The target was Protein FAR1-RELATED SEQUENCE from Dipteronia dyeriana, possibly a single domain of it.

Target sequence: MNSDTTLKQFVEQYENALRDKVEKENQADFVSCNSHIPCISHYSMEKQFQNAYTIAKFKEFQGEMKARIYCGISLNIKSGSNLEFEVKEDVRLVETCRCVTFMVYLDVATCKVNCSCRLFEFKGVLCQHEMMALIDQEIFRVSKKYIFKL

Starting minibinder: GMFEAFAKGFYELVRAYPNNKKLQVLEAQMDDLVLARELAENASEDDAFDKERQAYILSMQFNNDLPIVLKEMLAQMQ

Co-folded model of the target and the binder:
């Protein structure tokens, strides 16, 4: 089997996998309960999530918030109110460490943010990359759509 | 399952182009992704979110990089 045939077969397999991909929908409504884990920062957004999330979900958010301070962030593009950041995270496996890079798109006029990692879309948790970009631009509160997955 | 079949096809592609350095970089990413998925499958309930997040993040890196390399390879086939 020659290399060109193998490439064409893999591309076909990959494109078919993209077509057939089914995104599972998570229930996005979190019920606030009378649980109290203290905030670890002074950021207003942490209080927003504390008030809306269960203990377990709030701990997931706090994990992202703590870890974001170790991200590397750089501004790639500024076009009016739209900013594009490159954000780097180190992922530690058993004996290896892998640097991953994602793009964060932020509109400072509307405070709308999204990340190419799509963690928010997948797990319903605002990711450390988005938090790093928001805090870098002194945006300390988020709209309800980032608290409750729509 | 579907991931295992996809990974097998990807490793076959790597073997078909043994001198492609960009595929070698992707191969290293796939190796780490395979390990991360095994860790997530074996994770305790207390570790489940962290291990699933880890595998998810590595899968997104791989899926962001792969189409770029495939497009270059297809362009060179002419």
């Amino acid at each position: 089997m020659n290399s060109d045939t193998t490439l064409k077969q893999f591309v076909e397999q990959y494109e078919n996998a993209l077509r057939d991909k089914v995104e599972k929908e998570n229930q996005a409504d979190f019920v606030s309960c009378n649980s109290h884990i203290p905030c670890i920062s002074h950021y207003s957004m942490e209080k927003q999530f504390q008030n809306a999330y269960t203990i377990a979900k709030f701990k997931e958010f706090q994990g992202e918030m703590k870890a974001r301070i170790y991200c590397g962030i750089s501004l790639n593009i500024k076009s009016g109110s739209n900013l594009e950041f490159e954000v780097k995270e180190d992922v530690r496996l058993v004996e290896t460490c892998r640097c991953v890079t994602f793009m964060v798109y932020l509109d400072v006029a509307t405070c709308k943010v999204n990340c190419s990692c799509r963690l928010f879309e997948f797990k319903g948790v605002l990711c450390q990359h988005e938090m790093m970009a928001l805090i870098d631009q002194e945006i300390f509160r988020v709209s309800k759509k980032y608290i409750f997955k729509l | 399952g579907m991931f295992e079949a996809f990974a097998k096809g990807f490793y076959e592609l790597v073997r078909a182009y043994p001198n492609n350095k960009k595929l070698q970089v992707l191969e290293a990413q796939m190796d780490d992704l395979v390990l991360a998925r095994e860790l997530a499958e074996n994770a305790s309930e207390d570790d489940a979110f962290d291990k699933e997040r880890q595998a998810y993040i590595l899968s997104m890196q791989f899926n962001n990089d792969l189409p770029i390399v495939l497009k270059e390879m297809l362009a060179q086939m002419q």

All structures and binding effects described here were computed, not measured.

## Design 1: E12→R

E12, in the binder's first helix, only grazed target T6. With E12→R, the complex was predicted to be about as stable as before. Arginine made the same marginal contact, suggesting that charge mattered little at this edge. The starting sequence remained the baseline.

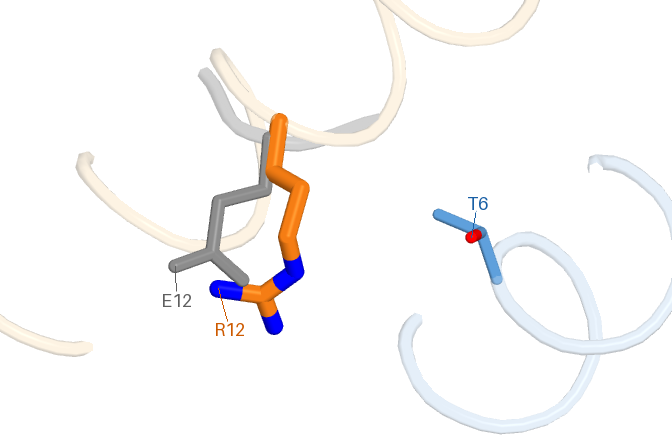
E12→R beside target T6, with the old side chain in gray, the new one in orange and the target in blue. Here and below, any dashes link polar atoms that lie close in one sampled model; the text follows the consensus of the predictions, so the two can differ.

## Design 2: L66→I

L66, in the binder's third helix, lay against target F10 and Y14. When L66→I was made, modelled binding was essentially untouched. Isoleucine met both rings, which apparently accepted either branched hydrocarbon. The baseline stood.

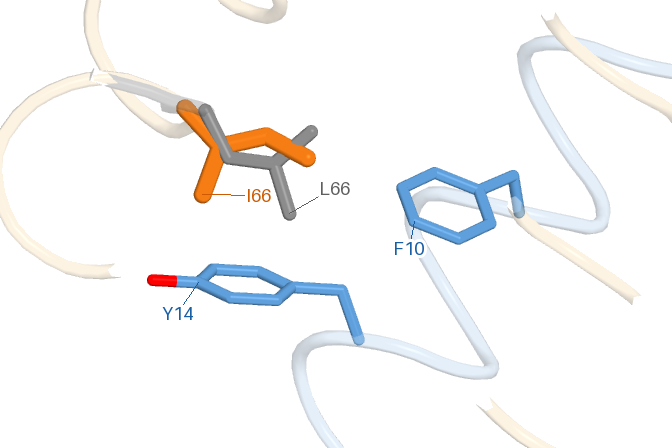
L66→I with target F10 and Y14.

## Design 3: Q54→T/Y56→F/I57→V

In the third helix, Q54 touched target V91 and L93, and I57 touched V100, F102 and C117. Y56 hydrogen-bonded to the target backbone at C117 and R118 and rested against L119 and F122. Predicted affinity after Q54→T/Y56→F/I57→V stood level with the baseline, which was retained.

Phenylalanine, lacking a hydroxyl, lost the hydrogen bonds but still met L119 and F122. T54 kept target V91, and V57 kept V100 and F102. This surviving nonpolar core may have been enough.

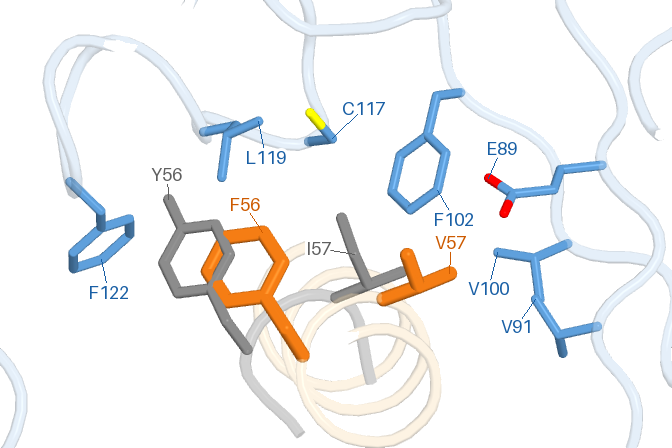
Y56→F/I57→V with target V100, F102, C117, L119 and F122.

## Design 4: G9→L/R53→Y

G9, in the first helix, lightly touched target F10 and Q13, while R53, in the third, formed salt bridges with target E64 and E89. With G9→L/R53→Y, the complex was predicted to be far less stable, and the pair was dropped.

No reliable binding mode emerged. Tyrosine could not replace the charge between two carboxylates, and leucine may have crowded a space left by glycine, but either could have been responsible.

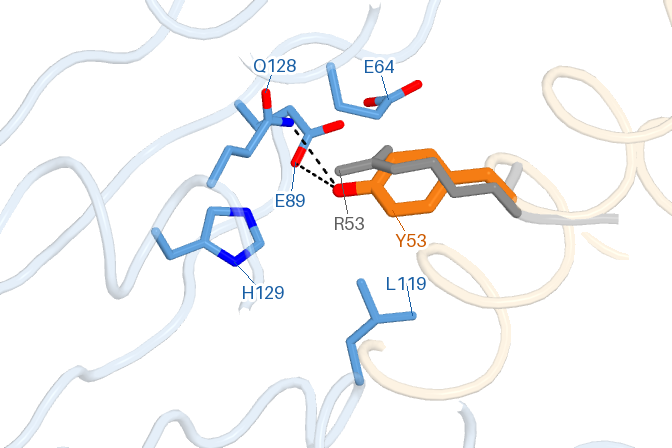
R53→Y with target E64, E89 and L119.

## Design 5: F49→R/M60→Q/N63→Q

Along the third helix, F49 lay against target E60 and K123, M60 contacted F102, C117 and R118, and N63 brushed Y14. When F49→R/M60→Q/N63→Q was made, modelled binding improved, and this became the baseline.

Q60 kept its packing on target F102 and C117 and added a hydrogen bond to R118, as did the binder's unchanged N64. R49 and Q63 made only glancing contacts. Amides suit an arginine's hydrogen-bond donors and plausibly helped, though no mutation was tested alone.

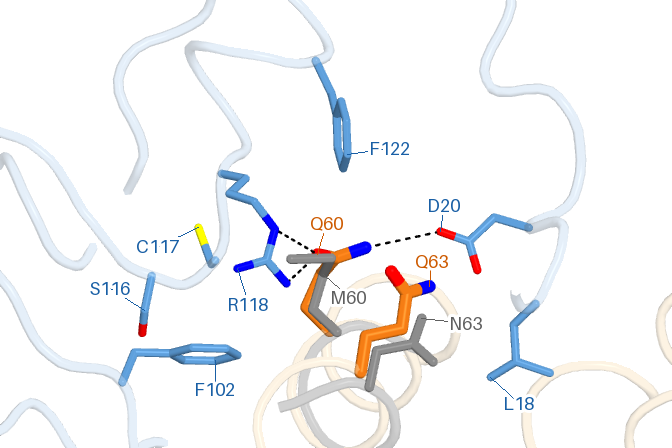
M60→Q/N63→Q with target F102, S116, C117 and R118.

## Design 6: I57→H

Binder I57 sat against V100 and F102 on the target's strands. Predicted affinity after I57→H stood below the baseline, so isoleucine stayed.

Histidine hydrogen-bonded to target E89 and touched F102, Q128 and H129, but left V100. Binder R53 also lost its salt bridge to E89. The new polar bond probably failed to repay the lost packing and ion pair.

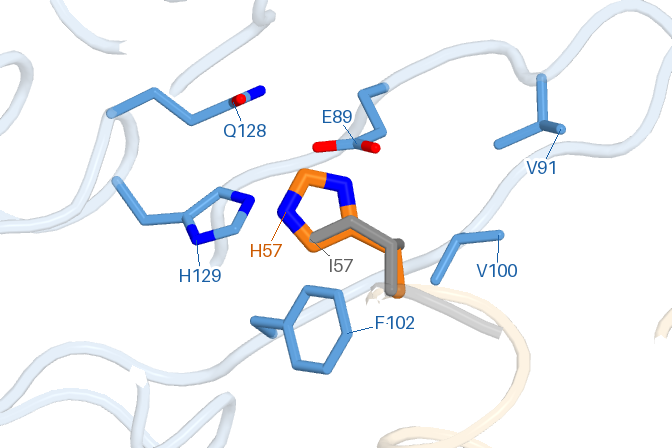
I57→H with target E89, V100, F102, Q128 and H129.

## Design 7: M30→A/Y56→I/I57→F

M30, in the second helix, had no lasting target contact. Y56 bonded to the target backbone from C117 to L119, and I57 met V100 and F102. With M30→A/Y56→I/I57→F, the complex was expected to be far less stable, and the baseline held.

The binder could not be placed with confidence. Losing the ring at 56 or forcing one in at 57 might have spoiled the fit, and an effect of A30 on the fold could not be excluded.

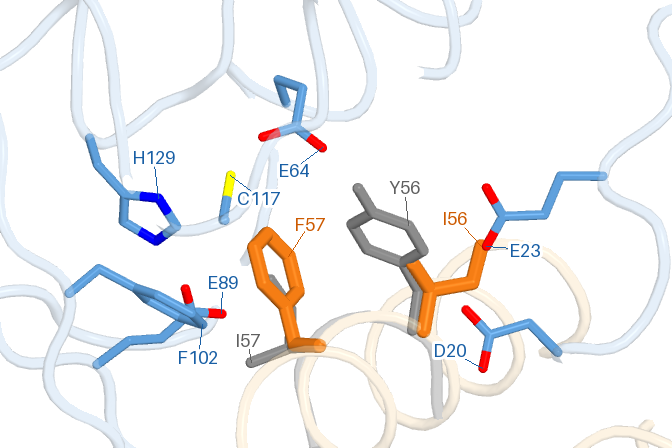
Y56→I/I57→F laid onto the earlier design's pose, near target E64, E89, F102 and C117.

## Design 8: R49→F/Q60→M

Binder R49 skimmed target K59 and E60, while Q60 packed on F102 and C117 and hydrogen-bonded to R118. When R49→F/Q60→M restored the starting residues, modelled binding was compromised, and the reversal was discarded.

F49 lay against target E60 and G63. M60 touched F102, C117, R118 and F122 but lacked the hydrogen bond. R49, Q60 or both therefore seemed to contribute something that broader nonpolar contact did not replace.

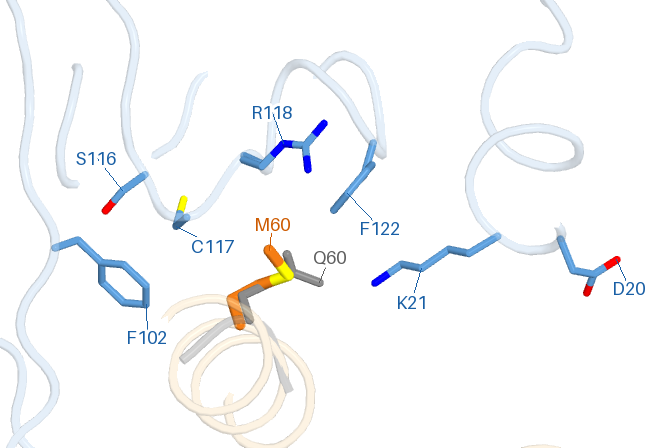
Q60→M with target F102, C117, R118 and F122.

## Design 9: Y17→L/L74→V

Y17, in a binder loop, hydrogen-bonded to target D4 and the S3 backbone and touched L7. L74, late in the third helix, met target L7 and V11. Predicted affinity after Y17→L/L74→V stood about level with the baseline, which was kept.

L17 contacted only S3, and V74 scarcely reached its partners. This end of the interface appeared to tolerate some trimming.

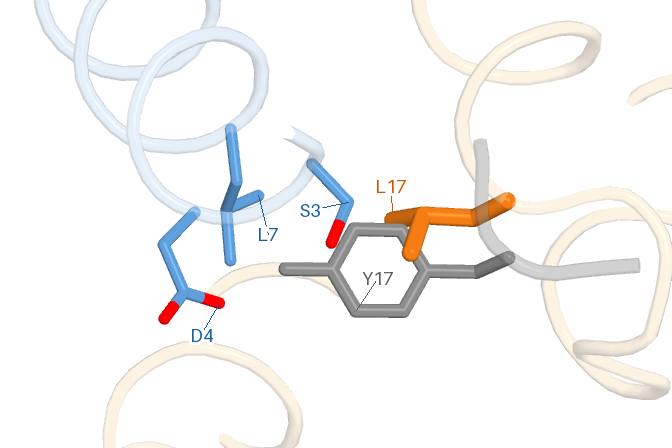
Y17→L with target S3, D4 and L7.

## Design 10: K51→R/Q54→T

In the third helix, K51 had no persistent partner, while Q54 touched target V91 and hydrogen-bonded to the R92 backbone. With K51→R/Q54→T, the complex was predicted to be more stable, and both mutations entered the baseline.

R51 just reached target R92 and L93. T54 gave up the hydrogen bond but kept V91, which binder I57 now also touched. A compact threonine may have let the helix settle against the strand, although the contacts explained the gain poorly and neither mutation was isolated.

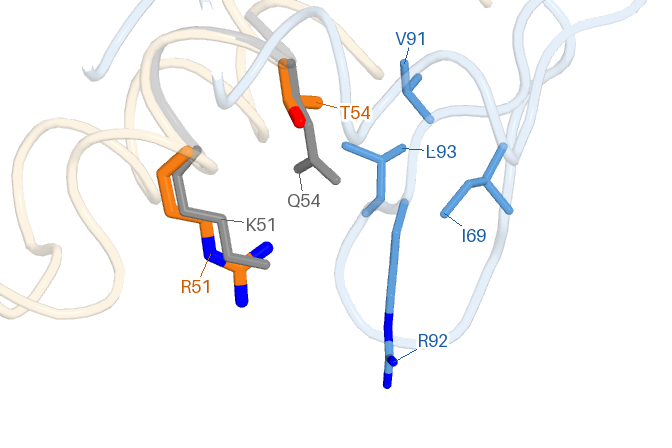
K51→R/Q54→T with target V91, R92 and L93.

## Design 11: Y17→S/Q60→I

Binder Y17 engaged target S3, D4 and L7, and Q60 supplied its hydrogen bond to target R118. When Y17→S/Q60→I was made, modelled binding suffered, and the pair was set aside.

S17 only brushed S3. I60 retained the packing on target F102, C117 and F122 without the hydrogen bond. Since Y17→L had been tolerated, suspicion fell on position 60, though serine removed more of the side chain at 17 than leucine had.

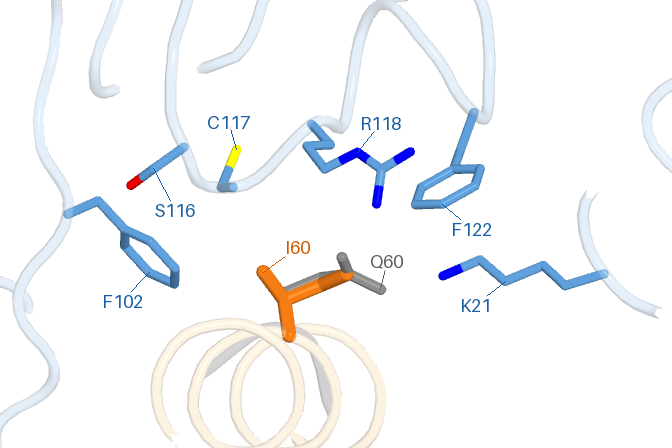
Q60→I with target F102, C117, R118 and F122.

## Design 12: Y56→H

Binder Y56 bonded to the backbone of the target's C117–L119 loop and lay against L119 and F122. Predicted affinity after Y56→H stood level with the baseline, and tyrosine was retained.

Histidine kept the bond to C117 and the contacts with L119 and F122. Together with the earlier phenylalanine variant, this suggested that a flat ring mattered more than the full set of hydrogen bonds.

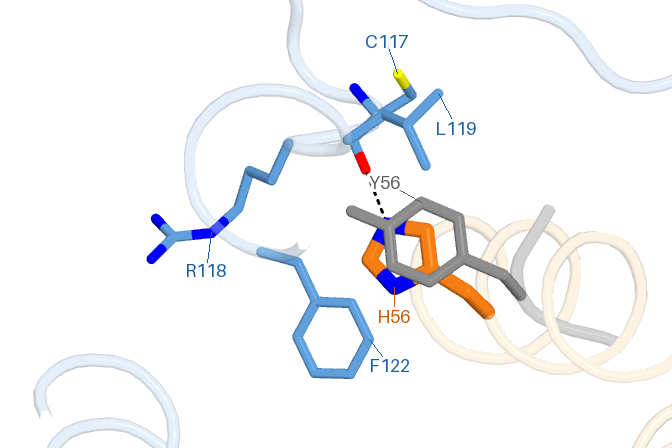
Y56→H with target C117, R118, L119 and F122.

## Design 13: F6→R/Q61→M

F6, in the first helix, packed with target F10 and Y14, and Q61, in the third, touched target V100. With F6→R/Q61→M, the complex was predicted to be far less stable, so the baseline remained.

M61 still met V100, but R6 found no steady partner. A charged side chain beside the aromatic patch was a plausible cause, although methionine's share was unknown.

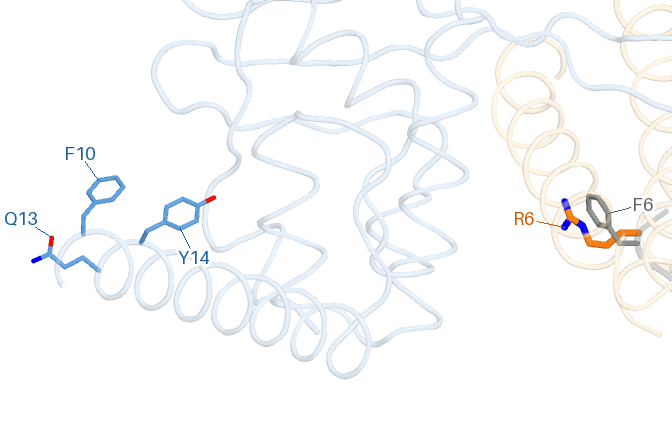
F6→R with target F10, Q13 and Y14.

## Design 14: M2→H/F6→S/R49→H

Near the binder's N terminus, M2 grazed target D20 and K24, and F6 met F10 and Y14. Binder R49 skimmed target K59 and E60. When M2→H/F6→S/R49→H was made, modelled binding was largely unaffected, and the baseline was unchanged.

H2 brushed target A17, S6 touched L18, and H49 lay against E60. Unless the other mutations compensated, the ring at 6 was dispensable. The previous design's decline thus more likely reflected arginine itself, Q61→M or their combination.

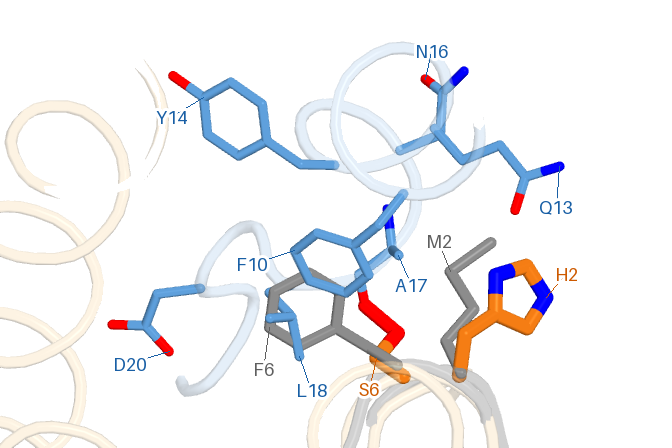
M2→H/F6→S with target F10, Y14, A17, L18 and D20.

## Design 15: L13→A

L13, in the first helix, pressed against target T6, L7 and F10. Predicted affinity after L13→A stood above the baseline, and alanine was carried forward.

A13 made only faint contact with T6 and F10, and binder Y17 lost its hydrogen bond to target D4. The contacts did not account for the gain. Relief of crowding between the helices, or alanine's strong helical preference, may have contributed.

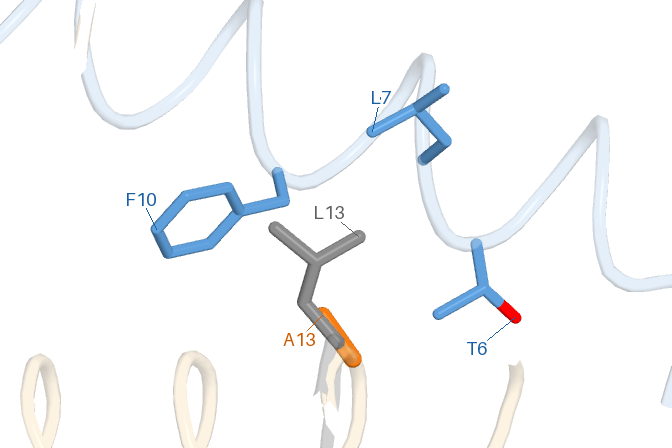
L13→A with target T6, L7 and F10.

## Design 16: Q63→W/N64→D/L74→W

In the third helix, the backbone of Q63 hydrogen-bonded to target Y14, N64 bonded to S116 and R118, and L74 met L7 and V11. With Q63→W/N64→D/L74→W, the complex was expected to be far less stable, and none was adopted.

W63 touched target Y14, A17 and K21, and W74 touched L7, K8 and V11. D64 formed a salt bridge with R118 but lost the bonds to S116. Bulky indoles or the loss of an amide that both donates and accepts hydrogen bonds could have outweighed the new contacts.

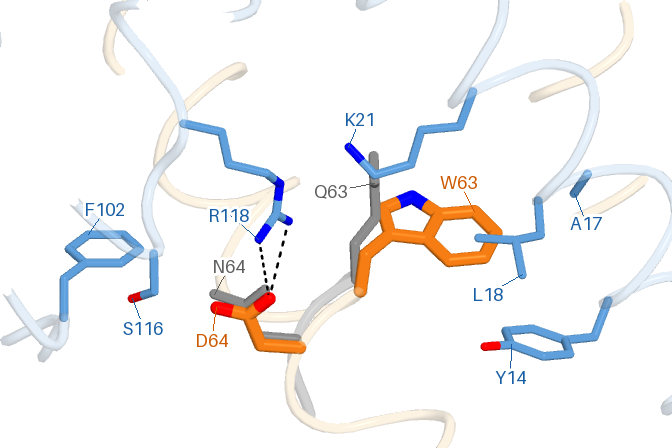
Q63→W/N64→D with target Y14, A17, K21, S116 and R118.

## Design 17: R51→L

Binder R51 lay at the rim, just reaching target R92 and L93. When R51→L was made, modelled binding weakened, and arginine stayed.

Leucine had no stable partner, and binder L39 and R53 lost contacts with target V94 and Q128, respectively. A long polar side chain may have suited this apparently exposed site, with the effect passing through neighboring residues.

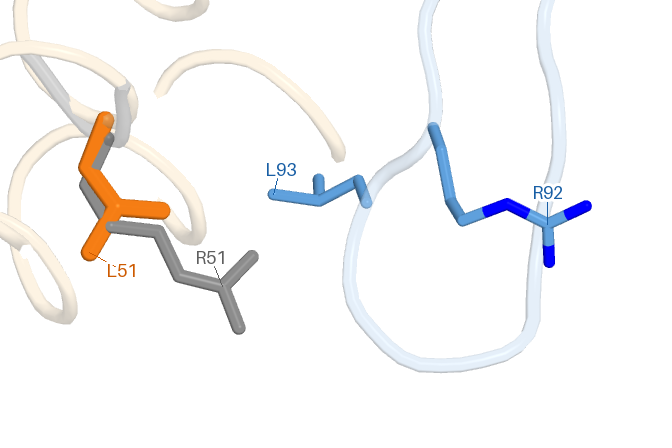
R51→L with target R92 and L93.

## What the predictions favored

Design 15 was the best overall, with a confidently modelled interface and predicted binding far better than at the start. It carried L13→A/F49→R/K51→R/Q54→T/M60→Q/N63→Q.

Final minibinder: GMFEAFAKGFYEAVRAYPNNKKLQVLEAQMDDLVLARELAENASEDDARDRERTAYILSQQFQNDLPIVLKEMLAQMQ

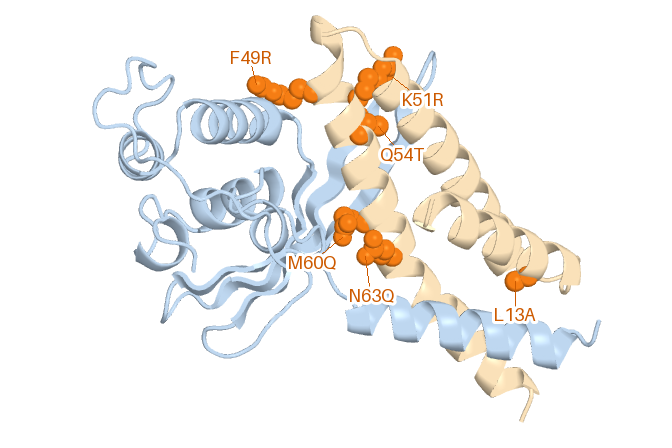
The final complex, with the target in pale blue, the binder in pale orange and the side chains changed from the start as orange spheres.

The binder's third helix carried most of the interface. The predictions favored a branched aliphatic residue at 57 against target V91, V100 and F102, and a ring at 56 against L119 and F122. Around these, the best design placed arginine at 53 between target E64 and E89, and amides at 60 and 64 toward R118 and S116, though these were changed only alongside other positions. Arginine was preferred to leucine at 51, and threonine fitted at 54. Binder D32, never varied, paired with target R98.

On the target's L7, F10, V11 and Y14, the best design used moderate nonpolar side chains at binder positions 66, 70 and 74, and alanine was favored over leucine at 13. Binder positions 2, 12 and 17 appeared more permissive.

The predictions disfavored histidine at 57 and leucine at 51 individually. Within combinations, they argued against nonpolar replacements at 60, arginine at 6 with methionine at 61, aspartate at 64, and added bulk or aromatic rings at 9, 53, 57, 63 and 74. Additional contacts alone were a poor guide to predicted binding.